User: The target is a YCII-related domain-containing protein from an Actinomycetes bacterium.

Target sequence: MTVTEPCYVAECTYAKDAAAKRAPFREAHLARVGMLSDEGALLLAGAFDDMSASLLVFAVESKEAVAAIIETDVYWKNKVWTSYKIRRLNRVVLEDR

Starting nanobody, numbered sequentially along the chain: QVQLVESGGGLVQAGGSLRLSCAASGRTFRIIAVGWFRQAPGKERESVAAIRTRSGTTHYADSVKGRFTISRDNSKNTVYLQMNSLKPEDTAVYYCAAAVRYYYRQGTKYEYWGQGTQVTVSS

The two are predicted to dock like this:
């Protein structure tokens, strides 16, 4: 009954002053996050409470696709994100109850 | 694995209406978009309408805008194509198709297809 699916988890490290640094780019970033979610590419997006990193969960074909998405994000281009790590995860698919 | 079954095709006079259904089964949680396509004899298959499952956003071919409406039920396992003001040029085999994965450079790729249902519009 429980089903798993592969996905990619990206942890994108914030710059030290990311809360202030992201402010002029946040609207564009969140618009893109919404578009990626609508298209089925992005399952979850958020920032850790301590502002250390963003966590993004992708349903895309490869790590290379994830890297391309990250590196075209306004946060990457404007150094709001300074590095990232990508790991493959077999996520548990939770059906609506 | 996703299976799709179309129904609701038939013979109708010009100006009439039909409602096509596409029932999905199997790993339906994977479906990110459903599209309707059609193919008339001797012509290439063409997109008619599509719906994104998470947002409900719809898209239509210019030739059917204002006449056709794509929708889905609350269970999200059945997608409909309401076809109004039908014309003889709408005559075709209609297929539903599902996409289950986003491809970064390719966009929506429809990988699962039904067997089709015939729609014939007589003058």
């Amino acid at each position: 009954m429980t089903v798993t699916e592969p996905c990619y988890v990206a942890e994108c490290t914030y710059a030290k002053d990311a809360a202030a640094k992201r402010a002029p780019f946040r609207e564009a970033h969140l618009a893109r996050v919404g578009m990626l979610s609508d298209e089925g590419a992005l399952l979850l997006a958020g920032a850790f409470d301590d502002m250390s990193a963003s966590l993004l969960v992708f349903a895309v074909e490869s790590k290379e696709a994830v890297a391309a998405i990250i590196e075209t994000d306004v946060y990457w281009k404007n150094k709001v994100w300074t590095s990232y790590k990508i790991r493959r995860l077999n996520r548990v698919v939770l059906e609506d109850r | 694995q996703v299976q799709l079954v179309e129904s609701g095709g038939g013979l109708v006079q010009a100006g009439g209406s039909l409602r096509l259904s596409c029932a999905a089964s199997g790993r339906t949680f994977r479906i990110i978009a459903v599209g309707w396509f059609r193919q008339a004899p001797g012509k290439e298959r063409e997109s008619v309408a599509a719906i994104r499952t998470r947002s409900g956003t719809t898209h239509y071919a210019d030739s059917v805008k204002g006449r056709f409406t794509i929708s889905r039920d609350n269970s999200k396992n059945t997608v409909y194509l309401q076809m109004n003001s039908l014309k003889p040029e709408d005559t075709a085999v209609y297929y539903c198709a599902a996409a289950v994965r986003y491809y970064y450079r390719q966009g929506t790729k429809y990988e699962y297809w039904g067997q089709g249902t015939q729609v014939t519009v007589s003058s």

None of these binders has been made or tested, so every structure and binding effect is a prediction.

Would mutating the binder from Y to F at position 103 and Y to K at position 104 strengthen its grip?

Advisor: No, the predicted grip is far weaker. Binder Y103 lies against target E61, and Y104 rests on the target's helical A68 and I69. The mutant cannot be placed reliably. Lysine plausibly suits that nonpolar patch poorly, though the two mutations are not separated. The starting design remains the current lead.

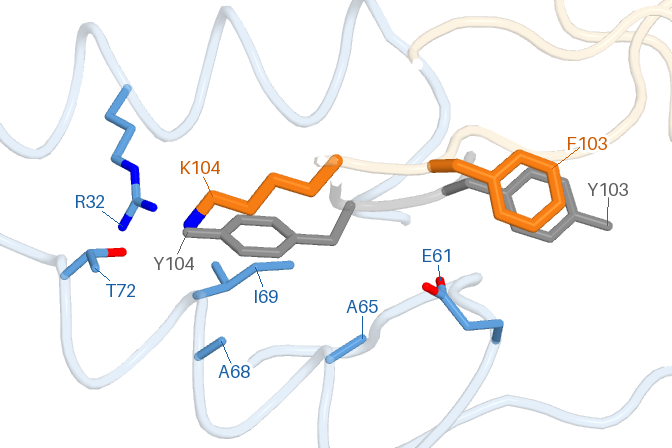
Y to K at position 104 and Y to F at position 103, overlaid on the earlier pose, with old side chains gray, new ones orange and target residues, including E61, A68 and I69, blue. Only one of the repeated predictions is pictured each time, with dashes for its possible hydrogen bonds; a bond that most other predictions lack is treated as absent in the text.

User: How would you categorise R to E at position 101, Y to M at position 102 and Y to I at position 103?

Advisor: Affinity-reducing, by prediction. Binder R101 and Y103 both touch target E61, while Y102 covers target E39 and A41. No dependable pose emerges for the mutant, but placing a glutamate beside E61 could cause repulsion.

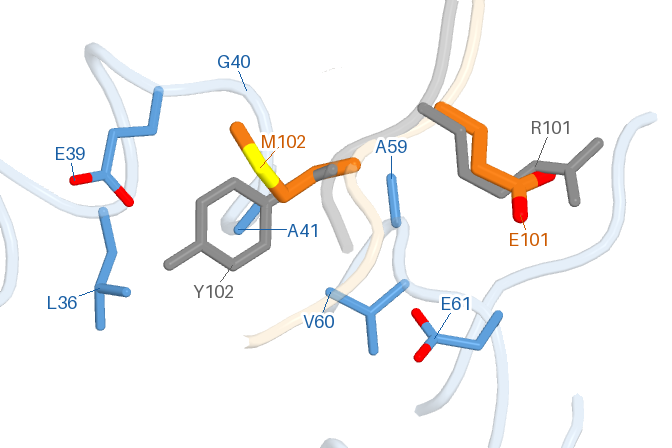
Y to M at position 102 and R to E at position 101, near target E39, A41 and E61.

User: Would R to E at position 52 with R to Y at position 101 make the binder better?

Advisor: Probably not; it looks far worse in the prediction. Binder R52 forms a salt bridge with target D38, and R101 sits against target E61. The new contacts are uncertain, but removing two positive charges and adding a negative one probably suits this acidic surface badly.

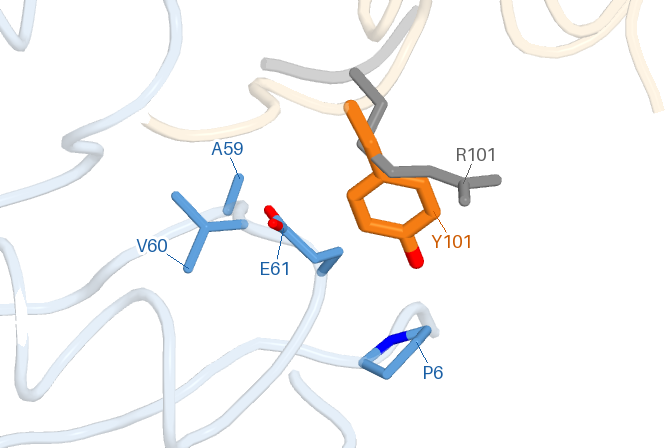
R to Y at position 101, near target V60 and E61.

User: How does R to V at position 52 alone affect the bound state?

Advisor: The modelled bound state is greatly destabilised, with no trustworthy pose. Valine can offer target D38 neither a salt bridge nor a side-chain hydrogen bond, suggesting that D38 needs a polar partner here.

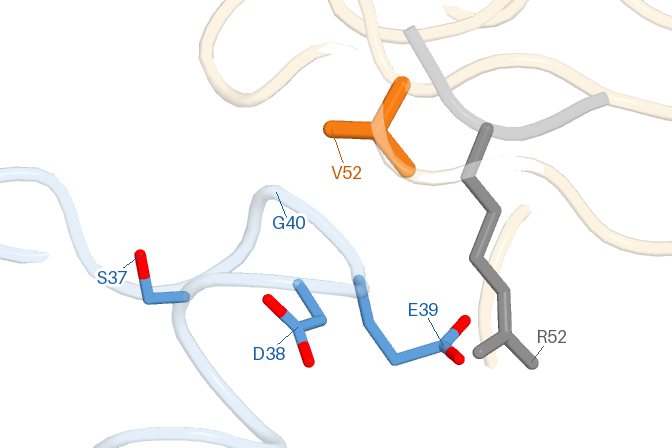
R to V at position 52, beside target D38 and E39.

User: Would Y to L at position 102 and Y to R at position 103 tighten the grip?

Advisor: No, they are predicted to weaken it sharply. The binder gives up rings that meet target E39, A41 and E61, and its placement becomes unclear. Arginine might seem a natural partner for E61, but any attraction apparently fails to offset the loss of both tyrosines.

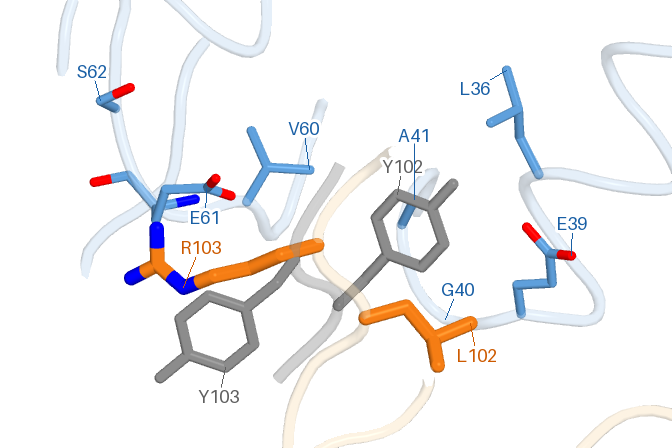
Y to L at position 102 and Y to R at position 103, overlaid on the earlier pose near target E39, A41 and E61.

User: Categorise F to M at position 29: affinity-enhancing, affinity-reducing or affinity-neutral.

Advisor: Affinity-enhancing, as computed, so this mutant becomes the current lead. Binder F29 lies across target V3, E5 and V93, whereas M29 only grazes target V3 and R97. Binder R27 trades its salt bridge with target E5 for packing and a backbone hydrogen bond with R97, despite their like charges, and binder I32 leaves target G40. These contacts do not readily explain the gain.

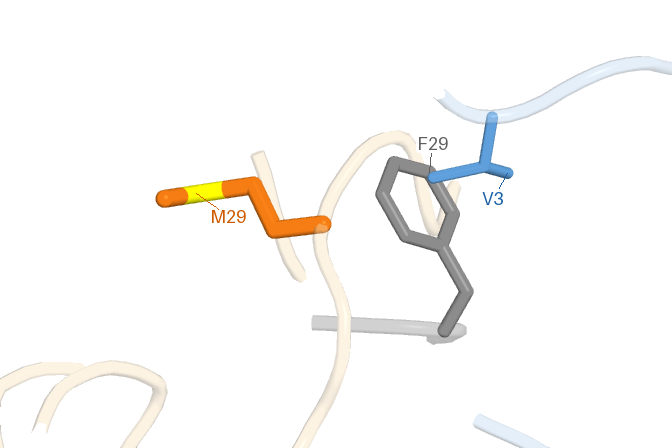
F to M at position 29 near target V3, with the old binder overlaid on the new pose.

User: Would S to H at position 55 and Y to D at position 102 improve on that lead?

Advisor: Probably not; predicted binding looks much worse. Binder S55 touches target D38, and Y102 covers target E39 and A41. The mutant has no settled pose, but histidine may crowd D38, and aspartate may repel E39.

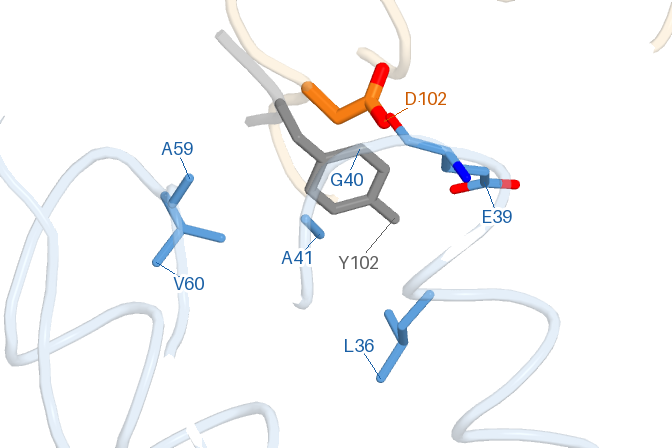
Y to D at position 102, overlaid on the earlier pose near target E39 and A41.

User: How would you characterise the impact of Y to W at position 102?

Advisor: The computed bound state is destabilised. Tryptophan keeps the contacts with target E39 and A41 and adds L36. Binder M29 and I32 gain contact with target V93 and G40 respectively, while binder R27 loses its contacts with target R97. That loss might matter, but the extra packing leaves the decline hard to explain.

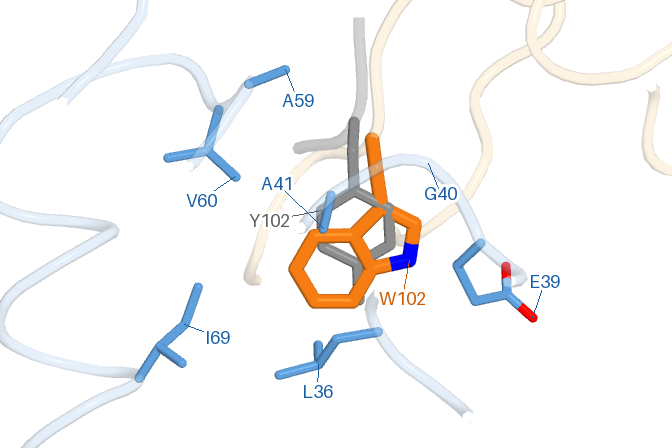
Y to W at position 102, near target L36, E39 and A41.

User: Would R to Y at position 27, I to Q at position 31 and I to V at position 32 strengthen the grip?

Advisor: No, the expected grip is weaker. Binder Y27 rests on target M1 and V3, replacing the arginine's hydrogen bonds to target R97. Binder I31 brushes R97, but Q31 finds no lasting partner. Position 32 moves from grazing target E39 to lying against G40. Although the binder's CDR2 loop gains contacts with target S37 and D38, they apparently do not compensate.

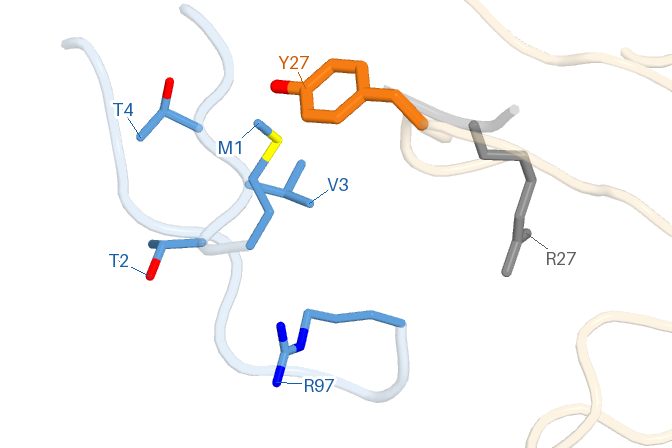
R to Y at position 27, near target M1, V3 and R97.

User: Which category fits R to F at position 30, S to V at position 55 and Y to H at position 102?

Advisor: Strongly affinity-reducing, by prediction. In the current lead, binder R30 pairs with target E5 while sitting near the like-charged R91, S55 touches target D38, and Y102 covers target E39 and A41. The mutant's placement is unresolved. Valine beside D38 or a smaller ring at 102 could hurt, but neither is isolated.

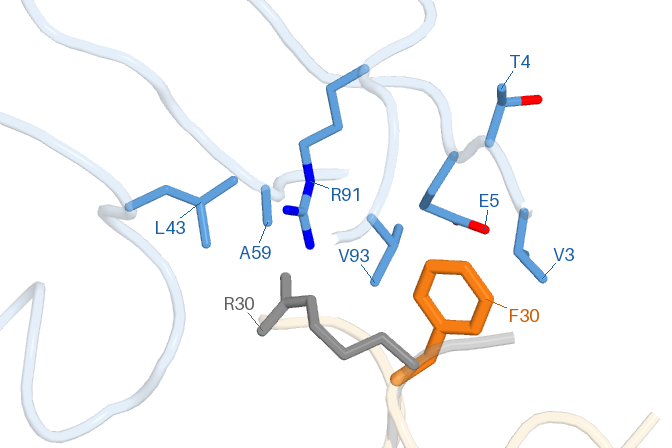
R to F at position 30, near target E5, R91 and V93.

User: Would R to T at position 54 and Y to R at position 103 make a better binder?

Advisor: Probably not; it is modelled as far worse, without a reliable pose. Binder R54 hydrogen-bonds to the backbone of target L42 and L43, which threonine may be too short to reach. Losing the binder's Y103 ring against target E61 could also contribute.

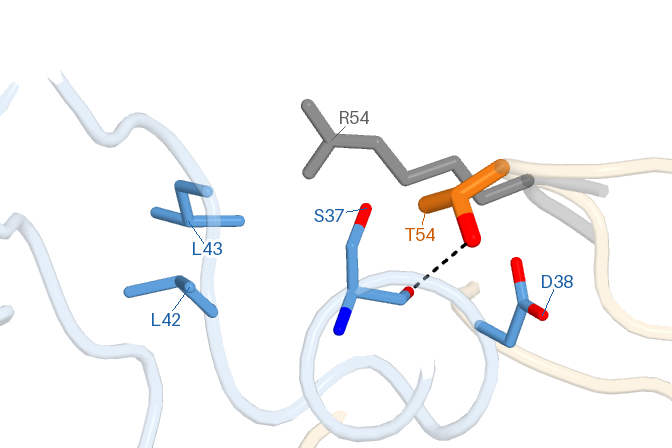
R to T at position 54, near target S37, L42 and L43.

User: What happens to the bound state with R to L at position 30, R to T at position 52 and Y to W at position 102?

Advisor: It is predicted to be stabilised, and all three mutations join M29 in the current lead. Binder L30 exchanges the salt bridge to target E5, and the proximity to positive R91, for nonpolar contact with target V3 and V93. Binder R52 only skims target D38 and E39 in the previous lead, whereas T52 sits against D38 and hydrogen-bonds to it. Binder W102 adds target L36 and V60 to the tyrosine's contacts and hydrogen-bonds to E39.

Binder M29 also settles onto target M1, V3 and V93, while binder R27 leaves target R97. Since tryptophan alone fares worse, the gain seems to require one or both accompanying mutations.

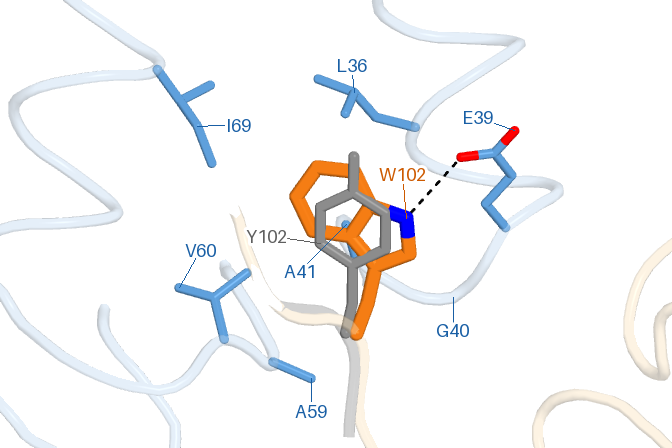
Y to W at position 102, among target L36, E39, A41 and V60.

User: Would R to K at position 101, Y to N at position 103 and Y to R at position 104 strengthen the hold?

Advisor: No, the computed hold is far weaker. In the current lead, binder R101 forms a salt bridge with target E5, hydrogen-bonds to the V60 backbone and, like binder Y103, touches E61. Binder Y104 covers target A65, A68 and I69. The new contacts cannot be assigned; lysine preserves the charge, but lost reach or aromatic packing may be costly.

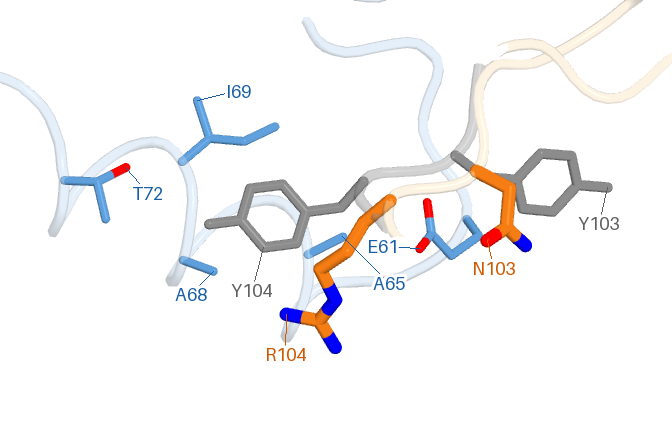
Y to R at position 104 and Y to N at position 103, overlaid on the earlier pose near target E61, A68 and I69.

User: Categorise S to P at position 55, R to Y at position 101 and Y to H at position 103.

Advisor: Heavily affinity-reducing in the prediction, with no clear pose. Binder S55 hydrogen-bonds to target D38 through both backbone and side chain, and proline can donate neither bond. Tyrosine at 101 cannot keep the salt bridge to target E5, and histidine may fit target E61 less well. Any of these could contribute.

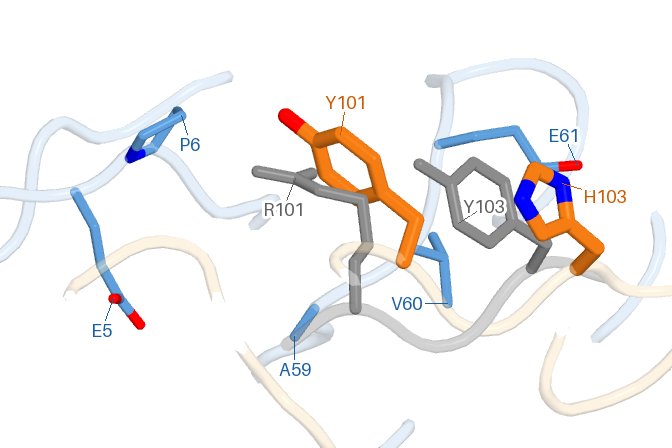
R to Y at position 101 and Y to H at position 103, near target E5, V60 and E61.

User: Would T to V at position 52, R to N at position 101 and Y to N at position 104 improve the binder?

Advisor: Probably not; expected binding is far worse, and the pose is uncertain. Valine resembles threonine in shape but lacks the hydroxyl that bonds to target D38. The asparagines remove the charge facing target E5 and the ring covering target A65, A68 and I69, so several anchors may fail together.

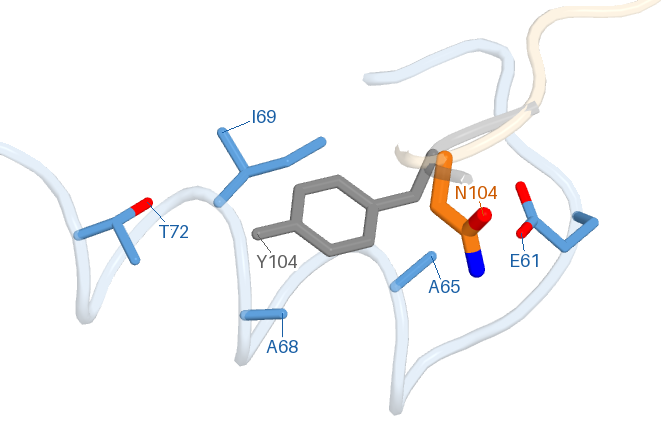
Y to N at position 104, overlaid on the earlier pose near target A65, A68 and I69.

User: How do S to Y at position 55, W to L at position 102 and Y to N at position 103 affect the bound state?

Advisor: It is severely destabilised in the model, leaving no credible placement. Tyrosine may be too bulky where serine bonds to target D38. Leucine cannot reproduce tryptophan's hydrogen bond to target E39, and asparagine offers target E61 less surface than a ring does.

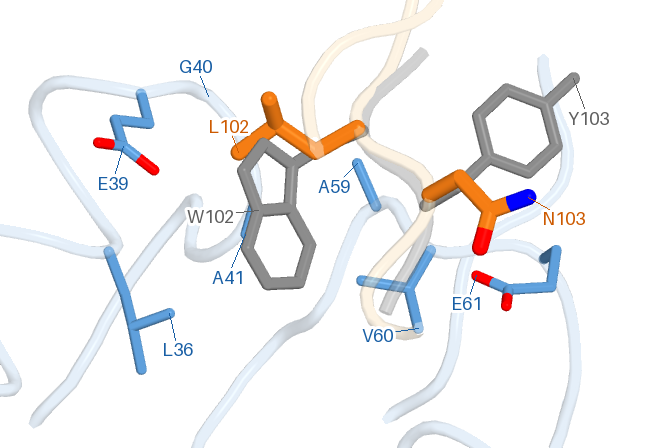
W to L at position 102 and Y to N at position 103, overlaid on the earlier pose near target L36, E39 and E61.

User: Would R to Y at position 54 strengthen the grip?

Advisor: No, this one mutation greatly weakens the predicted grip. Binder R54 hydrogen-bonds to target S37 in the current lead, and the mutant cannot be positioned with confidence. A long, flexible, positive side chain probably suits this spot beside target D38 better than a rigid ring.

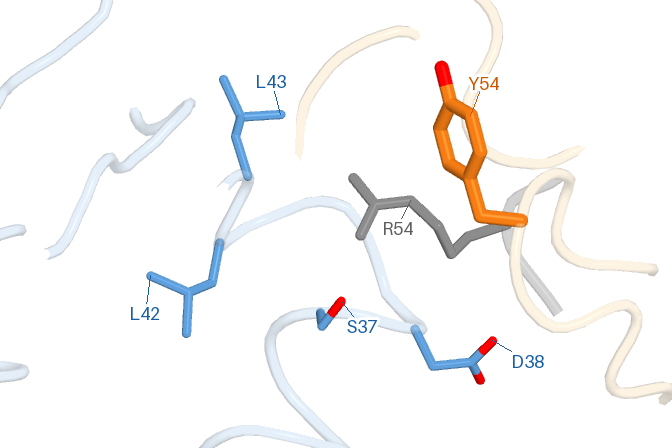
R to Y at position 54, overlaid on the earlier pose near target S37, D38 and L42.

User: How would you categorise R to E at position 105 with T to V at position 108?

Advisor: Affinity-enhancing, by prediction, and both enter the current lead. Binder R105 only brushes target E61, and E105 has no persistent contact. Binder T108 has no steady partner, whereas V108 rests against target E39. Binder W102 also reaches target I69. The added packing may explain the gain, though neither mutation can be credited alone.

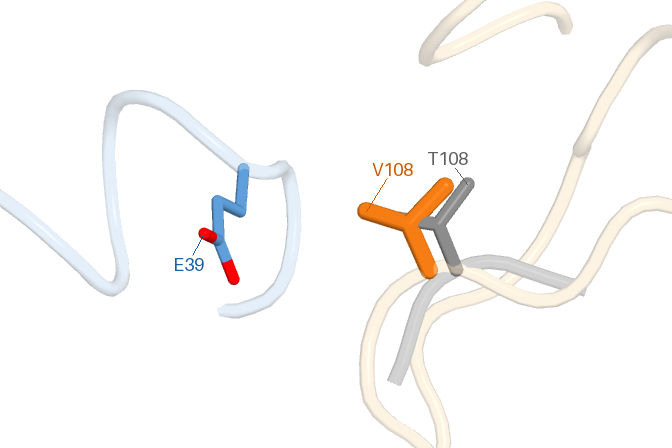
T to V at position 108, beside target E39.

User: Which design comes out best overall?

Advisor: The best is this one: QVQLVESGGGLVQAGGSLRLSCAASGRTMLIIAVGWFRQAPGKERESVAAITTRSGTTHYADSVKGRFTISRDNSKNTVYLQMNSLKPEDTAVYYCAAAVRWYYEQGVKYEYWGQGTQVTVSS

It carries M29, L30, T52, W102, E105 and V108. It is predicted to bind far better than the starting design, with moderate confidence in the modelled interface.

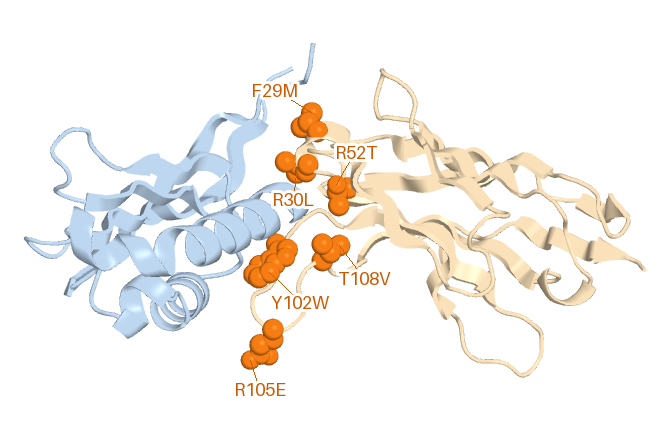
The final complex, with the target pale blue, the binder pale orange and side chains that differ from the start as orange spheres.

User: What does this target want from a binder?

Advisor: In CDR3, the predictions favor a positive residue followed by aromatic ones. Binder R101 pairs with target E5, Y103 lies against target E61, and Y104 covers target A65, A68 and I69. Binder W102 spans target L36, E39, A41, V60 and I69, although it comes out ahead only when introduced with L30 and T52. Binder V108 adds packing against E39.

In CDR2, they favor hydrogen-bond donors: the small hydroxyl residues T52, S55 and T57 around target D38, and R54 reaching target S37 and the L42 backbone. In CDR1, they favor nonpolar M29 and L30 near target V93.

They argue against valine at binder position 52, tyrosine at 54, and combinations that replace S55 or R101 or strip the large rings from positions 102 to 104. Most of those warnings come from grouped mutations, so each position's individual share remains uncertain.